# Replacements in a minibinder against methylmalonyl-CoA mutase

The target was methylmalonyl-CoA mutase from Phytohabitans flavus, possibly a single domain of it. All structures and binding outcomes here came from computation, and none was measured.

Target sequence: MPIRVAIFKPGLDSHYRGALTISRHLASRGMEVVYLGNQLPAGAARAALQEDVDVLGISSLSGNHLATVPAVIAELRAQGGQNILVVLGGIIPDIDRPLMFEAGVQRIFGPGTPLEHIAQEITLLVRERDAADASVPIGSPL

Starting design: DRRALLAALERDPAAFRAFRERFTAEGKAFLVENGLSPELFEAIEKKYPAPDTPIGYLQFVRNFERIARRKIAALRAQ

This is the structural model for those sequences.
Amino acid sequence: MPIRVAIFKPGLDSHYRGALTISRHLASRGMEVVYLGNQLPAGAARAALQEDVDVLGISSLSGNHLATVPAVIAELRAQGGQNILVVLGGIIPDIDRPLMFEAGVQRIFGPGTPLEHIAQEITLLVRERDAADASVPIGSPL
Amino acid sequence: DRRALLAALERDPAAFRAFRERFTAEGKAFLVENGLSPELFEAIEKKYPAPDTPIGYLQFVRNFERIARRKIAALRAQ
């Protein structure tokens, strides 16, 4: 099953050469990528569920991550998307990184992160989730 | 196909209730047919609770399918 990734940019006028370049690279690695464009948090969460994605990528270049990232994750949870892994790309100050991880972000990719590294980390995240899901207990059938 | 199903269930609450009931029965039957306990259905539901909405429930269906297929594959590899 190919890994499905949705990517969105919060706010207006998100020019997205970087997001499209990442999308193309992930697709070259056999992932199915949906670029959602600019979204508000509830819309991003709904679109991610509608597209049945494994991973939701937030491309934050405008410094709005402190408000946007927690809101998106809360909307995913509220709408039933607890299985969707969240990654964050862009300019995220070091002091803000703990807050992003506490909100539920799984990985943060700064500017200049090699595209293949992003692809490898997304693959690892999905494999780790699937391994954890395989250990779901069903009681003591034996 | 997923979009069309979602739209249909959102328009018709009775169809959504019937879909949930049918998937519960069919999902448990699928587990039993493949040598797994039907209680795995509830265990998956506990890990990935679905809101009482079509979009949330379709996400639960995906989670069920993903987990069940992996459990079946692991059982067959023994």
């Amino acid at each position: 099953m190919p890994i499905r990734v949705a990517i969105f940019k919060p706010g207006l006028d998100s020019h997205y050469r970087g997001a499209l370049t990442i999308s193309r690279h992930l697709a070259s690695r056999g992932m199915e990528v949906v670029y959602l464009g600019n979204q508000l948090p509830a819309g991003a969460a709904r679109a991610a569920l509608q597209e049945d994605v494994d991973v939701l990528g937030i491309s934050s270049l405008s410094g709005n991550h402190l408000a946007t990232v927690p809101a998106v994750i809360a909307e995913l949870r509220a709408q039933g998307g607890q299985n969707i892994l969240v990654v964050l790309g862009g300019i995220i100050p070091d002091i803000d990184r703990p807050l992003m991880f506490e909100a539920g972000v799984q990985r943060i990719f700064g500017p200049g992160t090699p595209l293949e590294h992003i692809a490898q980390e997304i693959t690892l995240l999905v494999r780790e989730r699937d391994a954890a899901d395989a250990s779901v207990p069903i009681g003591s059938p034996l | 196909d997923r979009r069309a199903l979602l739209a249909a269930l959102e328009r018709d609450p009775a169809a959504f209730r019937a879909f949930r009931e049918r998937f519960t029965a069919e999902g448990k039957a699928f587990l039993v047919e493949n040598g797994l306990s039907p209680e795995l259905f509830e265990a998956i539901e506990k890990k990935y609770p679905a809101p009482d909405t079509p979009i949330g429930y379709l996400q639960f269906v995906r989670n069920f399918e993903r987990i069940a297929r992996r459990k079946i594959a692991a059982l067959r590899a023994q």

Residues belong to the binder unless marked as the target's. The design had 78 residues and four helices. Helix 1 met the target's R46 to D52 stretch, largely through charged side chains. Helix 4 ran from target R46 and L49, past target N83, to target D130 and D133. K47 in helix 3 and Y48 in the following loop also met target D133. Each round modified the parent, the best design up to that point, and was compared with it.

## Helix 1 and the surface around target L49

Round 1 combined R3S, A43V and I55F. R3 had formed a salt bridge with target E51, A43 had grazed target V136 and P137, and I55 had rested on target R46 and L49. The variant's predicted affinity sank below the parent's. F55 additionally reached target Q50 and Q79, and V43 packed on target V136, but S3 had no stable partner and the bridge from E10 to target R46 disappeared. The added packing may not have repaid the lost charge pairs.

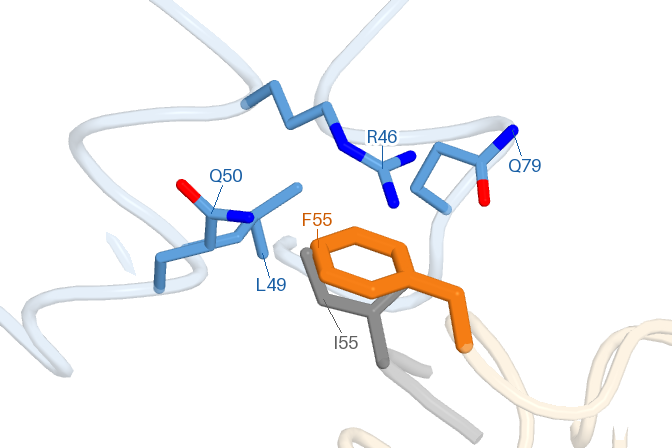
I55F beside target R46, L49, Q50 and Q79, with the old side chain gray, the new one orange and target residues blue. Throughout, dashed lines are the polar contacts of just the one model drawn; the text follows the consensus of the predictions, so the two can differ.

Round 2 introduced R2P, R3A and I55E, now also changing R2, which had hydrogen-bonded to the backbone of target L49 and Q50. In our computational screen, the set was predicted to weaken binding greatly. No reliable pose emerged. Proline and alanine cannot supply arginine's polar contacts, and a charge beside target L49 could be costly, but these effects could not be separated.

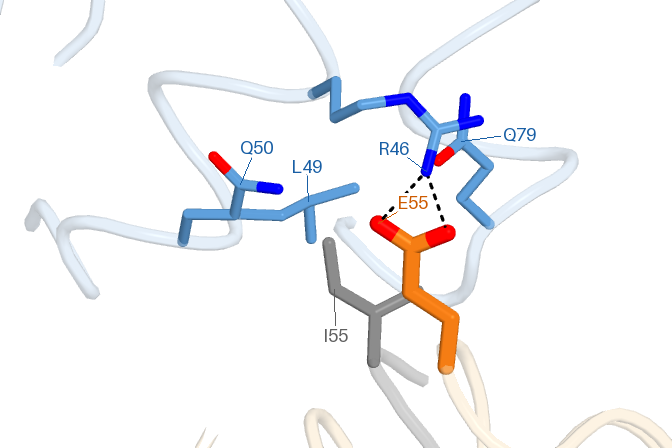
I55E with target R46, L49, Q50 and Q79.

Round 3 made R2E, A43V and Y48E. Besides the R2 and A43 contacts, this involved Y48, which had lain against target Q82, N83 and D133 and hydrogen-bonded to the aspartate. Following these replacements, the complex showed severely impaired predicted binding. Its arrangement was uncertain. Both new glutamates replaced neighbours of target aspartates, D52 and D133, so repulsion was plausible.

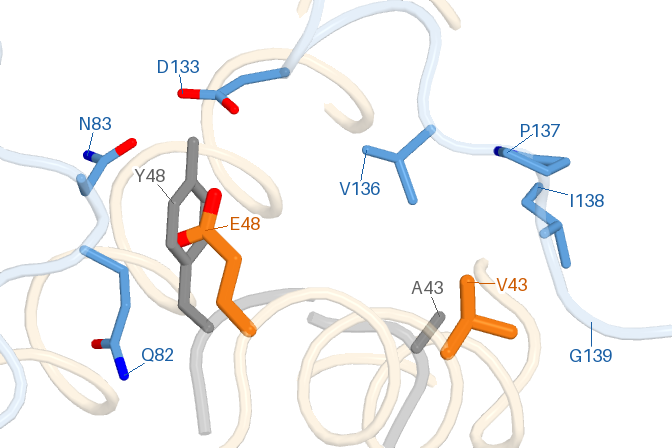
Y48E and A43V with target Q82, N83, D133, V136 and P137.

## Target N83 and the flanking loops

Round 4 tested Q59N alone. Q59, in helix 4, had touched target L49, G80 and N83, hydrogen-bonding to the last. With this replacement, the binder's computed affinity rose. N59 kept the L49 contact and N83 bond on the target and added a hydrogen bond to the backbone of target G80. One methylene shorter, it probably held its amide at a better distance from this loop. Q59N was carried forward.

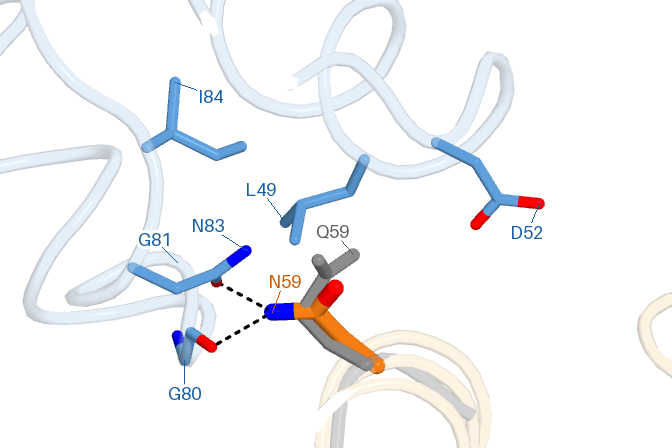
Q59N among target L49, G80 and N83.

Round 5 tried P38V, at a helix 3 position with no lasting target contact. Binding held about steady, per the model. V38 also stayed off the target, which probably explained the indifference, although L40 lost its packing on target I138. The parent was retained.

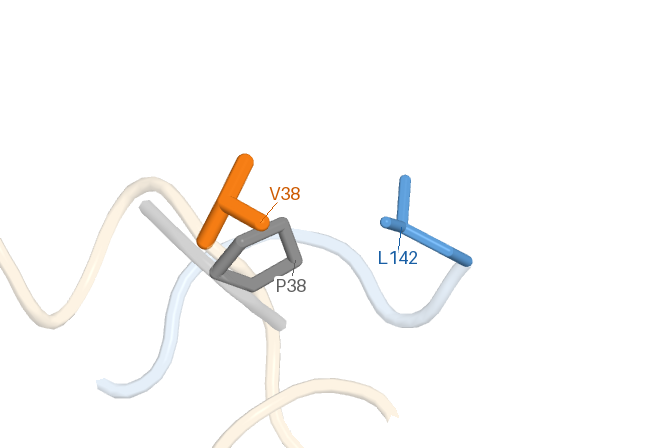
P38V with target L142.

Round 6 made Y48L, exchanging the ring that had spanned target Q82, N83 and D133 for an aliphatic side chain. The variant's expected affinity fell far below the parent's. L48 touched only target N83, and N59 lost its hydrogen bond to that residue. Hydrophobicity alone seemed insufficient here, since leucine lacks both tyrosine's reach and its hydroxyl.

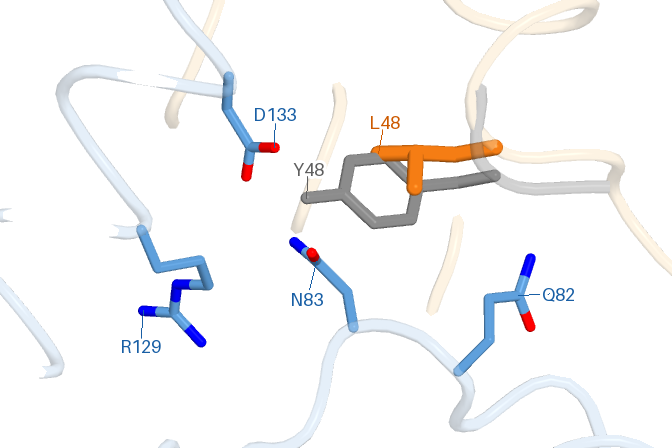
Y48L beside target Q82, N83 and D133.

Round 7 combined R3F, E10K and P51S. R3 and E10 had paired with target E51 and R46, while P51 had leaned on target Q79 and G80. The screen predicted much weaker binding, and the binder could not be placed with confidence. Lysine facing target R46 would turn attraction into repulsion, and serine might loosen the loop, but no single cause was isolated.

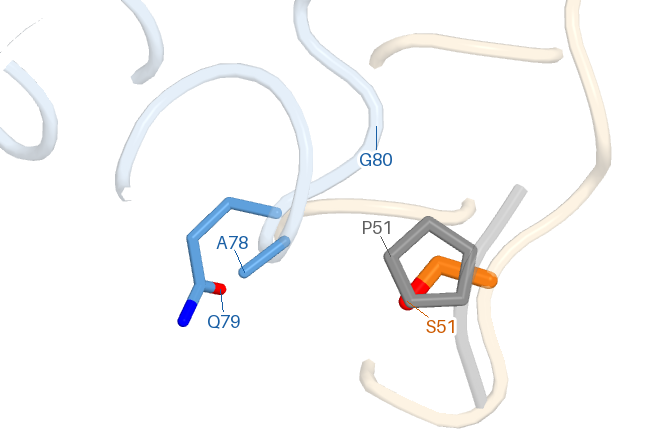
P51S near target A78, Q79 and G80.

Round 8 brought G27A, T53I and N63V. G27 and T53 had no regular target partners, and N63 had packed and hydrogen-bonded against target N83. After these replacements, the modelled complex showed improved binding. I53 now met target Q79, a contact P51 gave up. V63 still packed on target N83 without the hydrogen bond, and the R3 salt bridge dropped out. A27 remained off the target but may have steadied helix 2, as alanine favors helices more than glycine does. The credit could not be divided, and all three were carried forward.

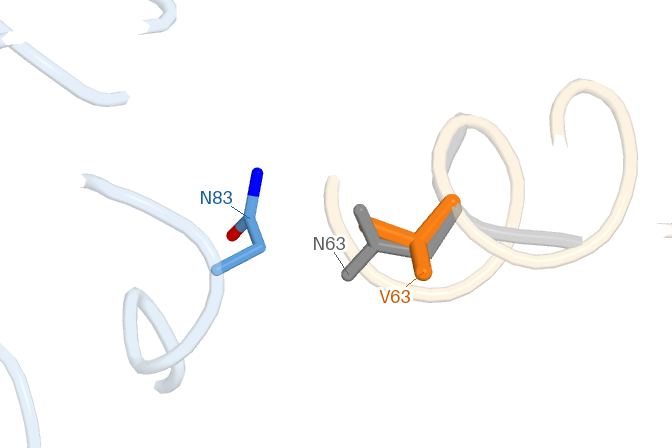
N63V against target N83.

## Helix 3 and the loop leading to helix 4

Round 9 made E42D, K46A and P51L. E42 had no persistent target contact, K46 had touched target L142, and P51 had rested on target G80. With the binder so modified, its predicted affinity fell sharply. D42 and A46 stood clear of the target, while L51 touched target Q79 and G80. The contacts did not explain so large a drop, though removing proline may have made the loop too flexible.

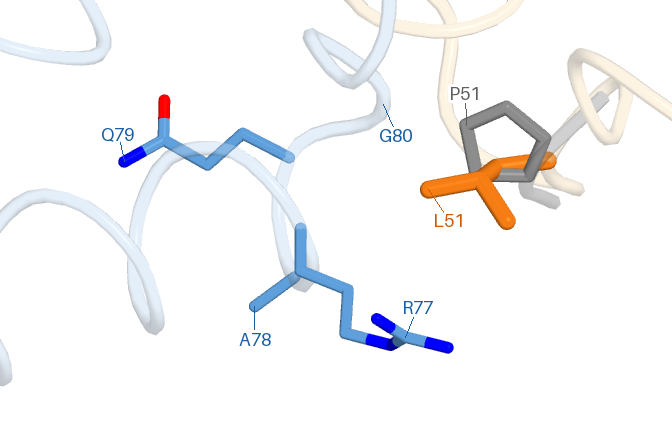
L51 of P51L beside target Q79 and G80.

Round 10 tried R2M, K46F and I55Q. In this parent, R2 had bridged to target D52, K46 had met target L142, and I55 had covered target R46 and L49. Binding dropped steeply, per the model. M2 and F46 found no stable partners, and Q55 kept only target L49. The bridges from E10 to target R46 and from R66 to target D130 also vanished, suggesting a disturbance spread across the interface.

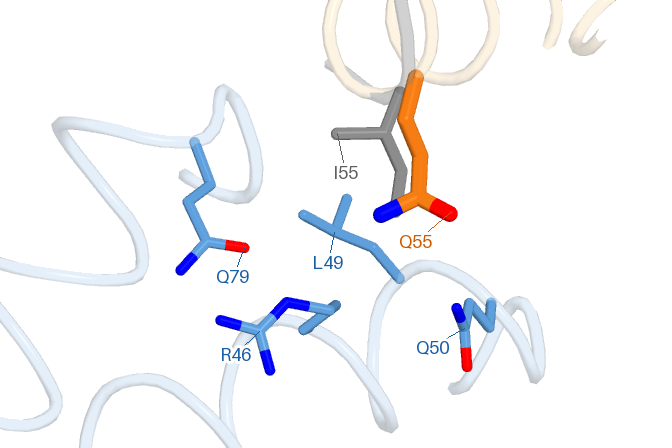
I55Q with target R46, L49, Q50 and Q79.

Round 11 combined E10D, Y48T and I55E, changing two partners of target R46 and the tyrosine at target D133. The variant's computed affinity sank far below the parent's. No trustworthy pose was obtained. Aspartate preserved the charge at position 10 but shortened its reach, threonine could hardly replace the ring, and glutamate was probably a poor neighbour for target L49.

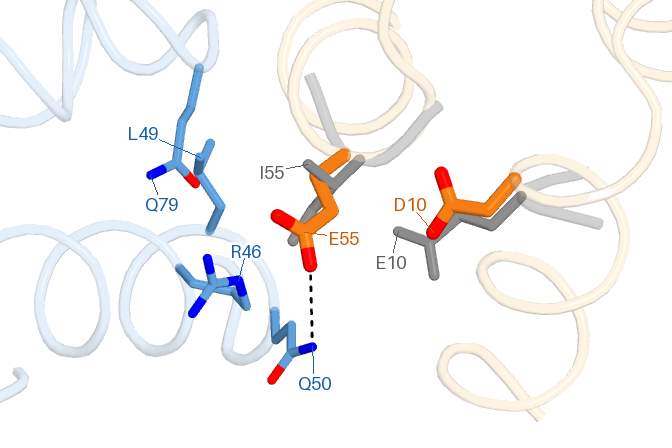
I55E and E10D with target R46, L49 and Q50.

Round 12 tested K46S alone, removing the lysine that had touched target L142. In our screen, it was predicted to leave binding essentially unchanged, so the parent stayed. S46 made no steady contact. The target L142 contact thus seemed dispensable, and its loss was unlikely to explain rounds 9 and 10.

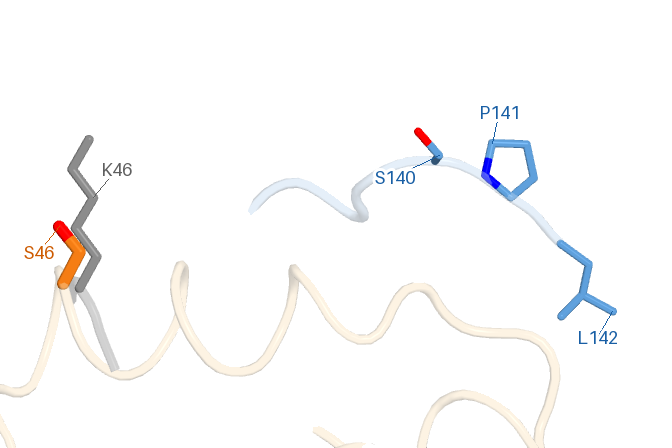
K46S near target S140, P141 and L142.

Round 13 made Y48K, putting a positive charge where tyrosine had covered target Q82, N83 and D133. Following the replacement, predicted binding was badly impaired. K48 formed a salt bridge with target D133 and a hydrogen bond to target N83. However, K47 lost its own bridge to that aspartate, and N59 lost its bonds to target G80 and N83. As with leucine, removing the ring appeared to unsettle the surrounding network.

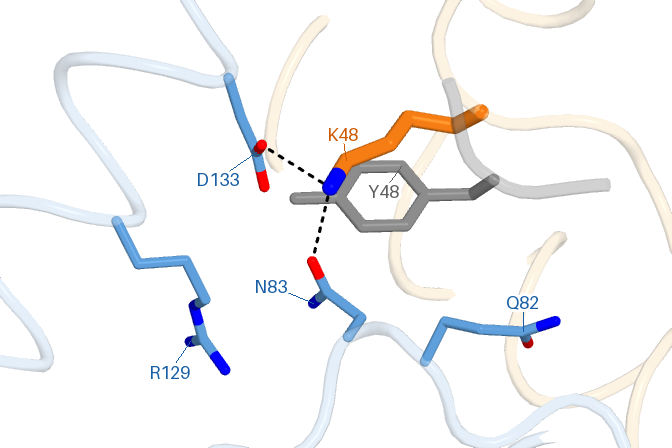
Y48K beside target Q82, N83 and D133.

## The target's tail and the helix 4 face

Round 14 tested L40Q, at a helix 3 residue that had packed on target I138. With this replacement, modelled affinity held about steady, and the parent was kept. Q40 touched target P137 instead. K47 lost its bond to the backbone of target A132, and K71 traded backbone bonds at target A134 and V136 for one at target S135. The tail seemed able to accept alternative contacts.

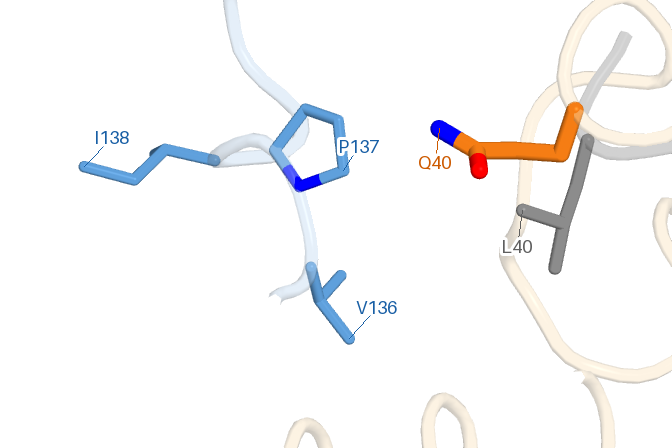
L40Q along target V136, P137 and I138.

Round 15 tried R20Q, P38V and L40Y. Of the old residues, only L40 had a steady partner, target I138. Binding rose, per the model. Y40 spread across target V136, P137 and I138, while Q20 and V38 stayed off the target. The gain came despite R66 losing target D130 and K71 losing target V136. A broad ring on this nonpolar stretch was the likeliest reason, especially as P38V had earlier been neutral, but L40Y was not tested alone. All three were carried forward.

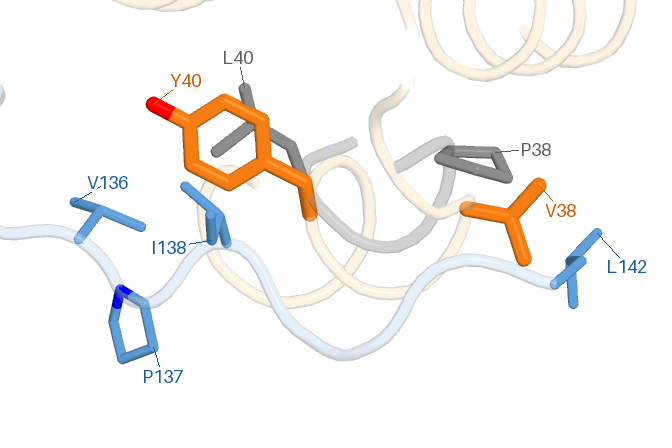
L40Y and P38V with target V136, P137, I138 and L142.

Round 16 made A43V, I55V and V63I. A43 had skimmed target V136 and P137, I55 had packed on target R46 and L49, and V63 on target N83. The variant's predicted affinity slipped below the parent's. V43 and I63 made the same contacts as their predecessors, but V55 exchanged target R46 for target Q50, and I53 left target Q79. Even these conservative replacements may have shifted a close fit.

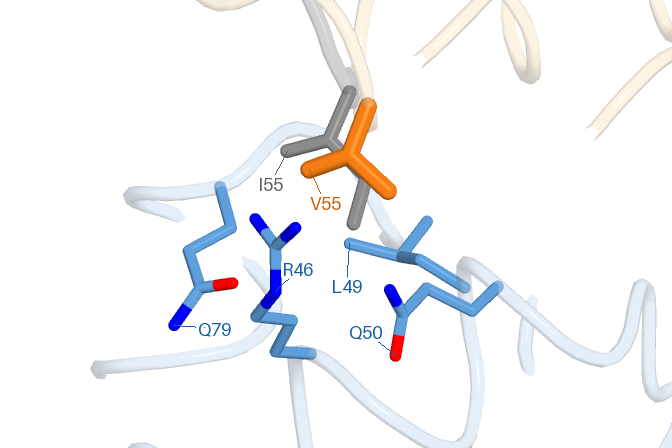
I55V with target R46, L49, Q50 and Q79.

Round 17 combined S37R, Y40W and I55L. S37 had hydrogen-bonded to the backbone of target I138, Y40 had covered target V136 to I138, and I55 had sat on target R46 and L49. The screen predicted weaker binding. R37 merely brushed the tail, W40 missed target P137, and L55 added target Q50. R66 also lost its bridge to target D133. The larger side chains possibly fitted the tail less closely.

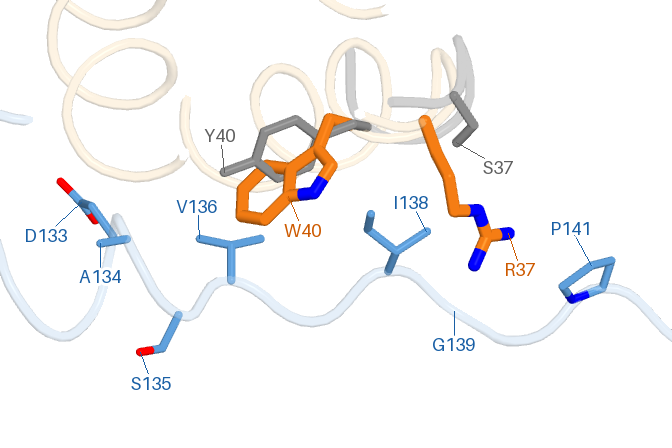
Y40W and S37R along target V136, I138, G139 and P141.

Round 18 introduced S37E, K47D and I53N. S37 had bonded to the backbone of target I138, K47 had engaged target A132 and D133, and I53 had touched target Q79. After these replacements, the complex showed greatly impaired predicted binding and had no dependable pose. Reversing the charge beside target D133 was a plausible cause, though the other replacements could have contributed.

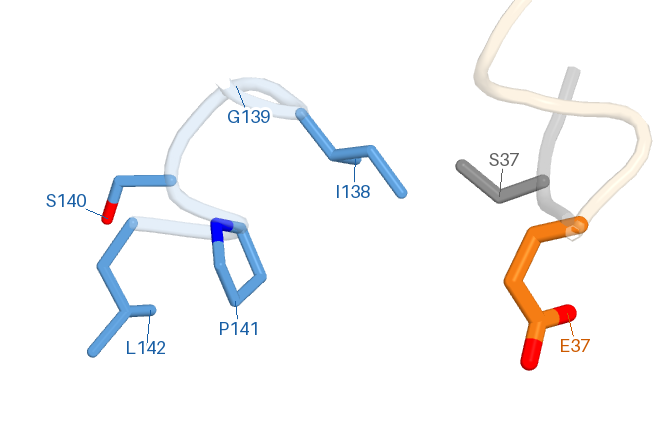
S37E near target I138, G139 and S140.

Round 19 made K47N, P49Q and R62K. K47 had held target A132 and D133, P49 had grazed target Q82, and R62 had paired with target D52. With these replacements, computed affinity fell markedly. K62 preserved the salt bridge and Q49 still grazed target Q82, but N47 lost its partners and Y48 stopped packing on target Q82 and D133. Losing the lysine or the neighbouring proline may have displaced the tyrosine.

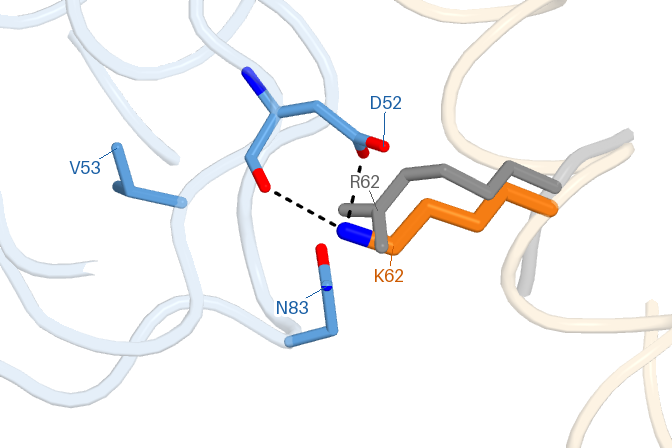
R62K with target D52, V53 and N83.

## What the predictions favor

The best design came from round 15 and carried R20Q, G27A, P38V, L40Y, T53I, Q59N and N63V. It had a confidently modelled interface and was predicted to bind far better than the start.

Final design: DRRALLAALERDPAAFRAFQERFTAEAKAFLVENGLSVEYFEAIEKKYPAPDIPIGYLNFVRVFERIARRKIAALRAQ

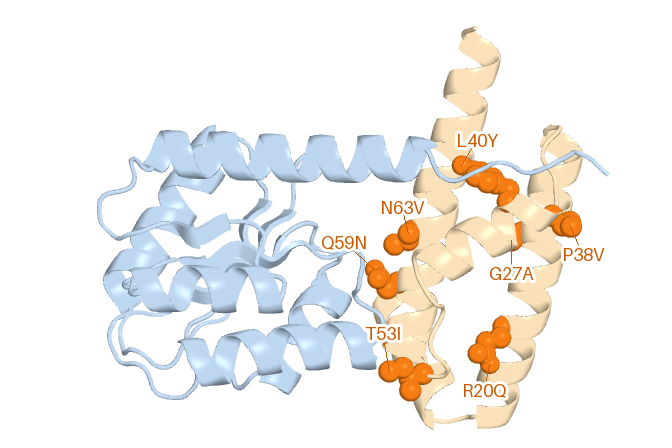
The final complex, with the target pale blue, the binder pale orange and side chains that differ from the start as orange spheres.

The clearest preferences came from single replacements. The predictions favored tyrosine at position 48, covering target Q82, N83 and D133, and a short amide at 59, hydrogen-bonding to target G80 and N83. Positions 38 and 46 tolerated the replacements tested singly.

Combined replacements gave softer evidence. They favored tyrosine at 40 on target V136 to I138, serine at 37 by the tail's backbone, isoleucine at 53 on target Q79, and valine at 63 on target N83. Every variant that replaced I55, on target R46 and L49, was predicted to bind worse, although other replacements always accompanied it. Complementary charges completed the interface: R3 with target E51, E10 with target R46, R62 with target D52, K47 and R66 with target D133, and R70 with target D130. R2 bonded to the backbone of target L49 and Q50.

The predictions argued against removing the Y48 ring, even in exchange for a salt bridge. More tentatively, they disfavored reversing interface charges, putting polar residues at 55, and replacing the loop prolines P49 and P51.